# Nanobody variants against a bacterial HPr family phosphocarrier protein

The target is a bacterial HPr family phosphocarrier protein: MEFRASFVINNKLGLHARPAAKLAKLACAYKAQVFLVRAGQMADAKSVLDILTLACPPGTNLEVVAKGPDAEEAIEAILKLVKEKFGEE

The starting nanobody, numbered sequentially along its chain, is: EVQLVESGGGLVQPGGSLRLSCAASGFTFSSYTMSWVRQAPGKGLEWIGRITSDGITLYNPSLKSLVTISRDNSKNTLYLQMNSLRAEDTATYYCARDKDDTLSFTINGDIWGQGTTVTVSS

Computed backbone of the complex, before any changes:
């Protein structure tokens, strides 16, 4: 079963290396496969380098998709991190 | 008085698209998470998705149809865009105000509209 959510990047510097590292670290805690999608381009959310290939400035719309035994928990945790702006402004 | 009024339902052919609207009144719309829920004939309630007060959207992983939830806080209106409609999407569609700003994949409504009926048939 595949869980989906969408959000907007509101961090002033976008989804740069620091928030990408936080996202990847969080995603790695789950068994589920986790992907970010921007305009049809997919990135492995467990890979900082892959996340950075999306090049997400502030205002970017992203989708997160998770599949696996703990996919729902993974999505909920990621959305909480997004809501907290990855601990940034 | 708190009210939610759905509109935009009707008859549509398979493969078609439809946008439903939900007009909210009597509360601070911009402060609430809002959901869409549907009920097919003879079936129980099925949660479609929600949009939080700050614009995060979540969708039911079991839905096969392409849906997009959006809101316009300046018009106190919630939207459901449905594309590539199938006969299985025939249902009464309800707008709901969620009890809190939840990030879960469950029904959490405390105020409900009366529903608008969508029929997908050739």
């Amino acid at each position: 079963m595949e869980f989906r959510a969408s959000f907007v990047i509101n961090n002033k510097l976008g989804l740069h290396a620091r928030p990408a590292a936080k996202l990847a670290k969080l995603a790695c805690a789950y068994k589920a496969q986790v992907f970010l999608v921007r305009a049809g381009q997919m990135a492995d959310a467990k890979s900082v380098l892959d996340i950075l290939t999306l090049a997400c400035p502030p205002g970017t719309n992203l989708e997160v998709v998770a599949k696996g035994p703990d996919a729902e928990e993974a999505i909920e945790a990621i959305l909480k991190l997004v809501k907290e702006k990855f601990g940034e402004e | 008085e708190v009210q939610l009024v759905e509109s935009g339902g009707g008859l549509v052919q398979p493969g078609g698209s439809l946008r439903l609207s939900c007009a909210a009144s009597g509360f601070t719309f911009s402060s609430y998470t809002m959901s869409w829920v549907r009920q097919a004939p003879g079936k129980g309630l099925e949660w479609i998705g929600r949009i939080t007060s700050d614009g995060i959207t979540l969708y039911n992983p079991s839905l096969k149809s392409l849906v997009t939830i959006s809101r316009d806080n300046s018009k106190n209106t919630l939207y459901l865009q449905m594309n590539s409609l199938r006969a299985e999407d025939t249902a009464t569609y309800y707008c709901a105000r969620d009890k809190d700003d939840t990030l879960s994949f469950t029904i959490n409504g405390d105020i409900w509209g009366q529903g608008t009926t969508v029929t997908v048939s050739s």

All structures and binding outcomes here are computed predictions, with no experimental measurement behind them.

## 1. S53D+N108T

The first trial swaps the nanobody's Ser53, in CDR2, for aspartate and its Asn108, in CDR3, for threonine. Neither original residue has a steady contact with the target.

The variant's predicted affinity is essentially maintained, and the starting design remains the current lead. Asp53 forms a salt bridge with target Lys83, while Thr108 finds no lasting partner. The nanobody's Asp54 and Asp101 already pair with that lysine, so another carboxylate may have little to add.

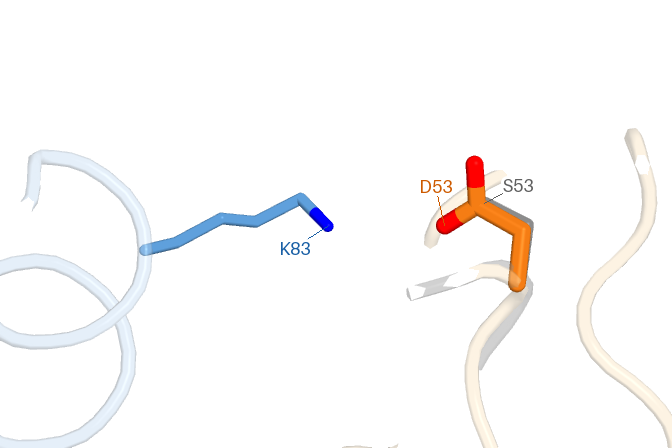
The S53D swap beside target Lys83, with the old side chain in gray, the new one in orange and the target in blue. These views use one predicted model apiece and draw its polar contacts as dashes; only those that persist from model to model count as bonds in the text.

## 2. Y59W

Tyr59 in CDR2, which only grazes target Arg4, becomes tryptophan.

Taken alone, this swap is predicted to tighten binding, and the variant becomes the current lead. Trp59 lies against Arg4, Ala5 and Ser6 on a strand of the target. The larger indole ring probably covers a stretch of surface that tyrosine can hardly reach.

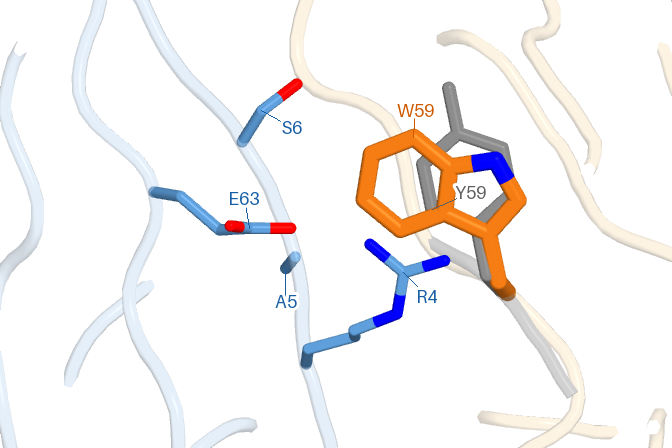
The Y59W swap with target Arg4, Ala5, Ser6 and Glu63.

## 3. T57Y

Tyrosine replaces Thr57, a CDR2 residue whose backbone forms a hydrogen bond with the backbone of target Ser6.

The T57Y variant is predicted to bind worse and is set aside. Tyr57 keeps the hydrogen bond and adds packing against Ser6, so the contacts do not explain the decline. One possibility is that threonine, which branches at its β-carbon, better supports the extended backbone needed to pair with a strand.

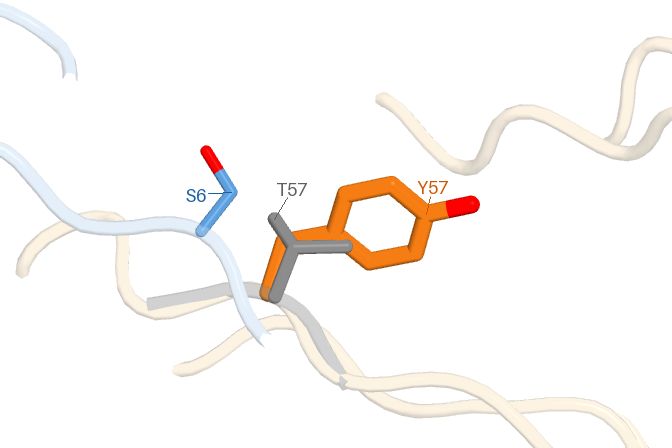
The T57Y swap next to target Ser6.

## 4. L103Q

Leu103 in CDR3 rests against Leu79 and Lys80 on a helix of the target. Here it is swapped for glutamine.

Predicted affinity decreases sharply, and the current lead keeps its leucine. The variant cannot be placed on the target with confidence, so its contacts are unknown. Glutamine is similar in size but ends in a polar amide, likely a poor match for a surface made of leucine and the hydrocarbon stem of lysine.

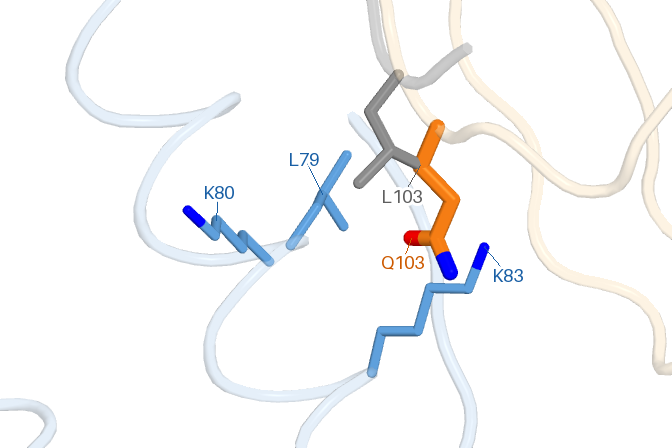
The L103Q swap with target Leu79, Lys80 and Lys83.

## 5. I56V

Ile56 in CDR2, which touches Leu79 and Lys83 on the same target helix, is shortened to valine.

On its own, this swap is expected to make binding far less tight, and it is not kept. No reliable model of the complex emerges. Valine preserves the hydrophobicity and branching of isoleucine and is only one carbon smaller, which suggests that this site depends on the full reach of the side chain.

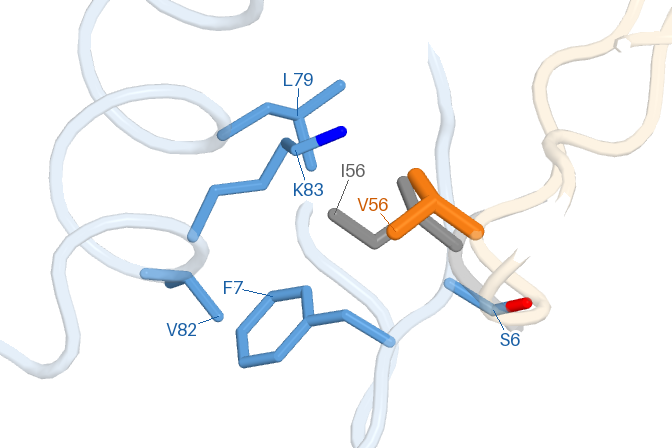
The I56V swap among target Ser6, Phe7, Leu79, Val82 and Lys83.

## 6. T57I

Thr57 in CDR2, the backbone partner of target Ser6, now becomes isoleucine.

The T57I variant binds better in the prediction and becomes the current lead, carrying Y59W with it. The backbone hydrogen bond persists, while the neighboring Ile56 loses its packing against target Lys83, so the contacts offer no clear reason for the gain. Isoleucine retains threonine's β-branching but has no hydroxyl, and it may support the same strand pairing with a more hydrophobic side chain.

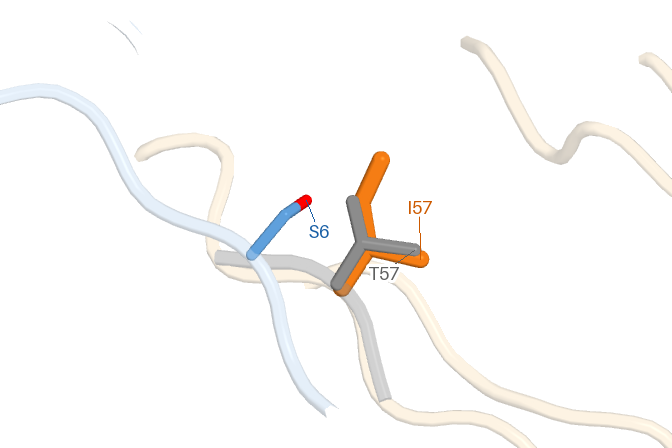
The T57I swap next to target Ser6.

## 7. T33S+S104R

Thr33 in CDR1 becomes serine, and Ser104 in CDR3 becomes arginine. Thr33 has no steady contact with the target, and Ser104 only brushes target Glu76.

Predicted affinity increases, and both swaps pass into the current lead. Arg104 forms salt bridges with Glu72 and Glu76 on the target helix, whereas Ser33 remains without a partner. Elsewhere, the nanobody's Ile56 regains its contact with target Lys83, Trp59 adds a backbone hydrogen bond to target Arg4, and Phe105 settles against that same arginine.

The glutamates lie about one helical turn apart, an arrangement well suited to a long, positively charged side chain. This is a plausible source of the gain, but neither swap is tested separately, so the credit belongs to the pair.

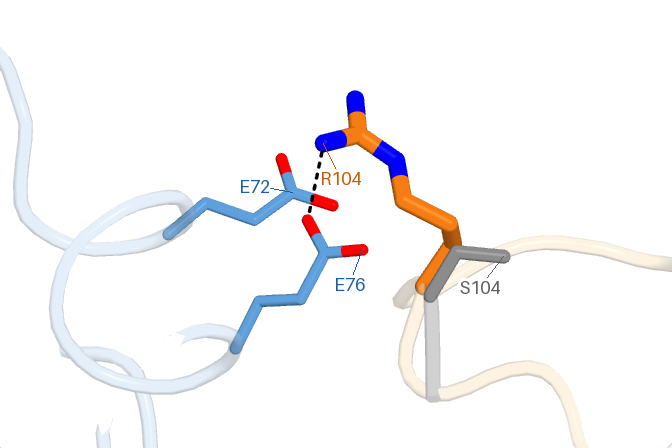
The S104R swap with target Glu72 and Glu76.

## 8. I57V+L103G

Valine replaces Ile57 in CDR2, and glycine replaces Leu103 in CDR3. In the current lead, Ile57 pairs with the backbone of target Ser6, and Leu103 lies across target Leu79, Lys80 and Lys83.

Taken together, the swaps are predicted to loosen binding greatly, and both are dropped. The modelled complex is too uncertain to assign contacts. Glycine removes a hydrophobic side chain and makes the loop more flexible, which would fit the sensitivity of position 103 in trial 4, although valine may also contribute.

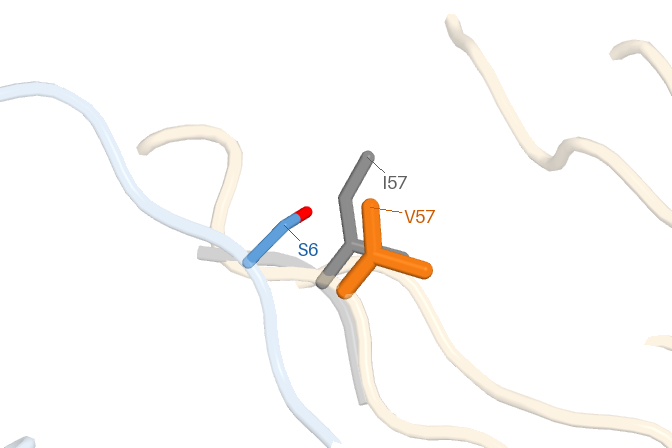
The I57V swap beside target Ser6.

## 9. F105T

Phe105 in CDR3 is swapped for threonine. It contacts Phe3 and Arg4 on the target strand and Glu72 and Ile75 on the helix, and it also makes a backbone hydrogen bond to Glu72.

The F105T variant is predicted to bind far worse, leaving the current lead unchanged. No dependable binding orientation is found. A small, polar side chain probably cannot span the space between strand and helix as the phenyl ring does.

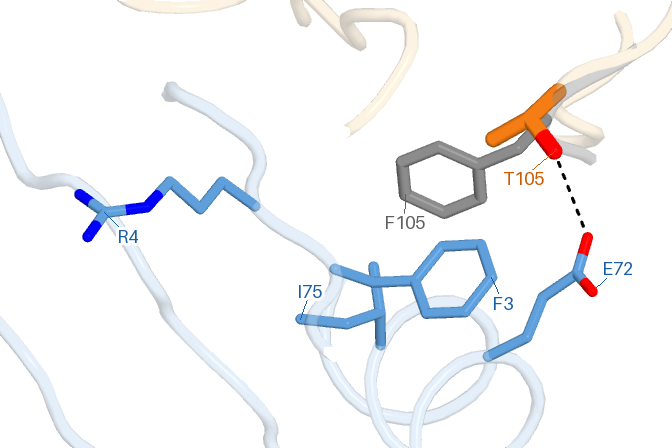
The F105T swap with target Phe3, Arg4, Glu72 and Ile75.

## 10. F105R

The same Phe105, seated among target Phe3, Arg4, Glu72 and Ile75, is changed to arginine.

Computed affinity falls steeply, so phenylalanine stays. Again the complex cannot be modelled with confidence. Arginine is large and could in principle pair with Glu72, but it would bring a charge to the nonpolar Phe3 and Ile75. Read alongside F105T, the result suggests that the site needs hydrophobic bulk.

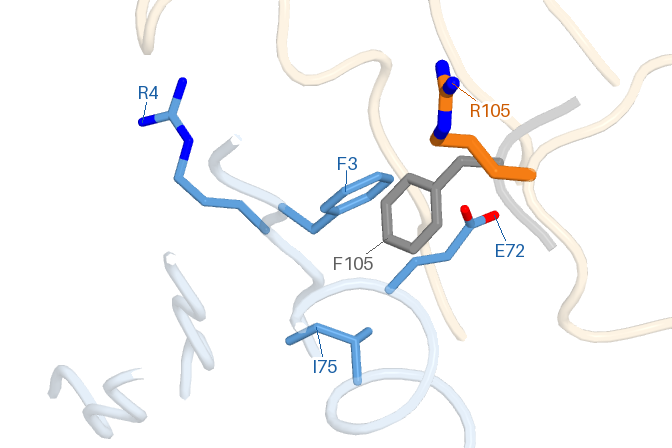
The F105R swap among target Phe3, Arg4, Glu72 and Ile75.

## 11. W59Y+T106R

Trp59 in CDR2 returns to tyrosine, and Thr106 in CDR3 becomes arginine. Trp59 covers target Arg4, Ala5 and Ser6 and shares a backbone hydrogen bond with Arg4, while Thr106 has no steady contact.

This variant is expected to bind less tightly than the current lead and is not adopted. Tyr59 keeps only a glancing contact with Arg4, and Arg106 does not engage the target. Trial 2 compares the two aromatic residues directly, so the loss of tryptophan is the likelier cause, though an effect of T106R cannot be excluded.

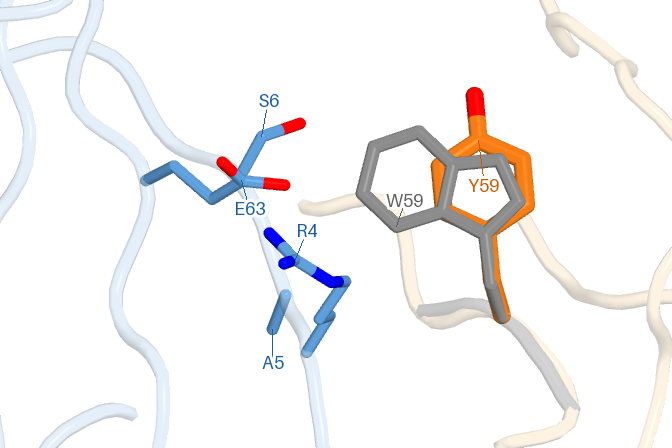
The W59Y swap with target Arg4, Ala5, Ser6 and Glu63.

## 12. I57L+R104W

Ile57 in CDR2, hydrogen-bonded through its backbone to target Ser6, becomes leucine. Arg104 in CDR3, which pairs with target Glu72 and Glu76, becomes tryptophan.

The variant binds far worse in the prediction, and neither swap is carried forward. Its position on the target is unresolved. Tryptophan is bulky and cannot form salt bridges, while leucine lacks the β-branching that may help at position 57. Either change, or both, could be responsible.

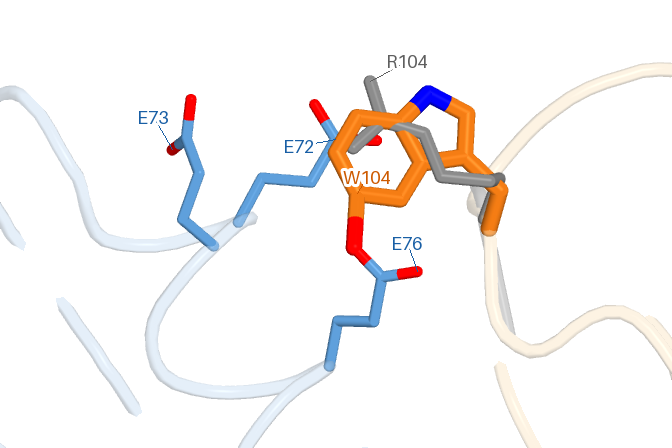
The R104W swap with target Glu72, Glu73 and Glu76.

## 13. I56T+L103H

Threonine replaces Ile56 in CDR2, and histidine replaces Leu103 in CDR3. Both original residues press against target Leu79 and Lys83, and Leu103 also reaches Lys80.

Predicted affinity decreases by a wide margin, and the current lead stands. The variant yields no trustworthy bound structure. Both swaps put polar groups where aliphatic side chains cover Leu79, which probably weakens the hydrophobic contact. Their shares cannot be separated, though earlier single swaps show each position to be sensitive.

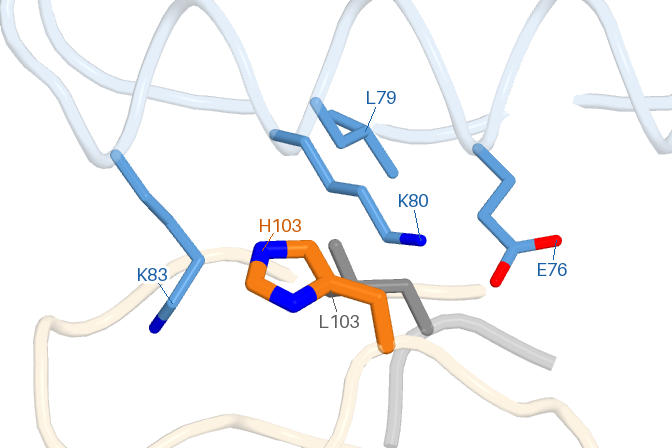
The L103H swap, laid onto the current lead's pose, with target Glu76, Leu79, Lys80 and Lys83.

## 14. W59Q

Trp59 in CDR2, lying along target Arg4, Ala5 and Ser6, is swapped for glutamine.

By itself, the swap is predicted to make binding less tight, and tryptophan is retained. Gln59 scarcely meets Arg4, and the backbone hydrogen bond to that residue is gone. Glutamine and tyrosine give up the same contacts, supporting the inference that the broad indole surface is what suits this strand.

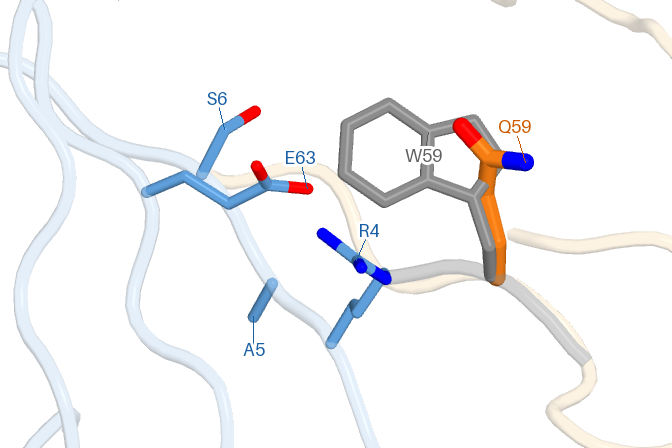
The W59Q swap with target Arg4, Ala5, Ser6 and Glu63.

## 15. L58V

Leu58 in CDR2, which sits against target Leu79, becomes valine.

The L58V variant is predicted to bind much worse and is set aside. Val58 only skims target Arg4, Ala5 and Leu79, and the changes spread beyond it. The nanobody's Trp59 loses its backbone hydrogen bond with Arg4, and its Phe105 loses both the packing against Arg4 and the hydrogen bond to target Glu72. Leucine's longer reach may therefore help seat both CDR2 and CDR3.

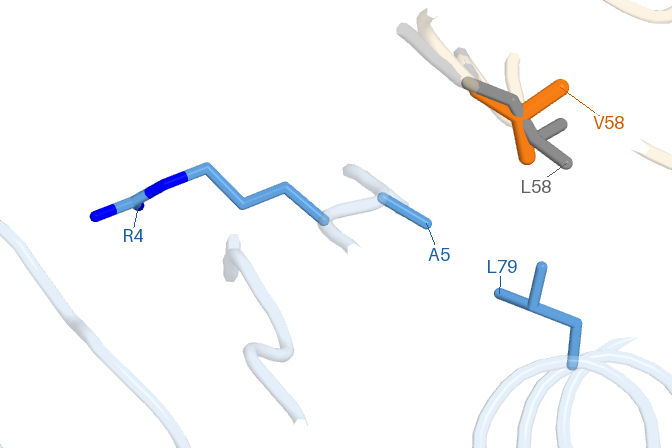
The L58V swap with target Arg4, Ala5 and Leu79.

## 16. I56E

Glutamate replaces Ile56, the CDR2 residue in contact with target Leu79 and Lys83.

Modelled affinity drops greatly, and the current lead keeps isoleucine. No convincing arrangement of the complex is obtained. Although glutamate might pair with Lys83, burying its charge beside Leu79 probably costs more than such a pair could return. Together with the valine and threonine variants, this points to a need for both sufficient length and nonpolar character.

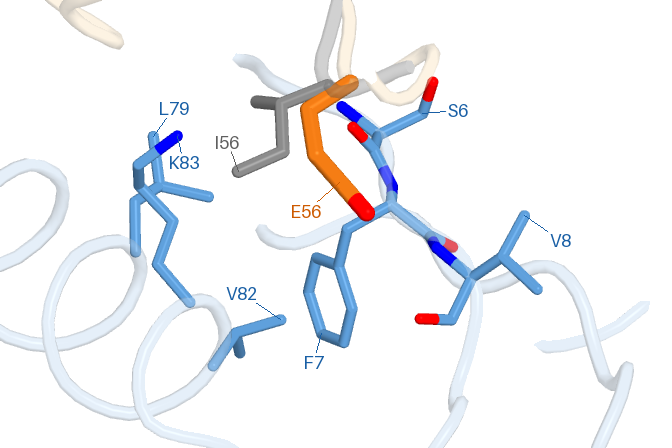
The I56E swap, laid onto the current lead's pose, with target Ser6, Phe7, Val8, Leu79, Val82 and Lys83.

## The final design and what the target favors

The best design overall is the lead from trial 7, which carries T33S+T57I+Y59W+S104R. It is predicted to bind far better than the starting nanobody, and its interface is modelled with confidence.

Its sequence is: EVQLVESGGGLVQPGGSLRLSCAASGFTFSSYSMSWVRQAPGKGLEWIGRITSDGIILWNPSLKSLVTISRDNSKNTLYLQMNSLRAEDTATYYCARDKDDTLRFTINGDIWGQGTTVTVSS

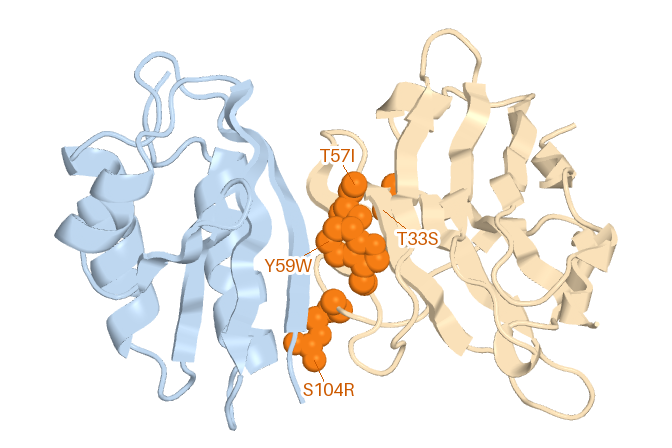
The whole final complex, with the target in pale blue, the nanobody in pale orange and the side chains that differ from the start as orange spheres.

The predictions favor a binder that covers the target's helix and adjoining strand with closely fitted hydrophobic side chains. The nanobody's Ile56, Leu58 and Leu103 gather around target Leu79, its Phe105 spans target Phe3 and Ile75, and its framework Pro61 rests on target Met1 and Phe3. Along the strand, positions 57 and 59 supply backbone hydrogen bonds, with isoleucine and tryptophan, respectively, the most favored residues tried.

Around this core, the favored design matches charges: Asp54 and Asp101 meet target Lys83, and Arg104, introduced together with Ser33, meets target Glu72 and Glu76. A further aspartate near Lys83 brings no evident benefit. The predictions disfavor polar or charged residues at binder positions 56, 103 and 105, tyrosine at 57, and smaller side chains at 59. At 56 and 58, even the seemingly conservative step to valine carries a large predicted cost.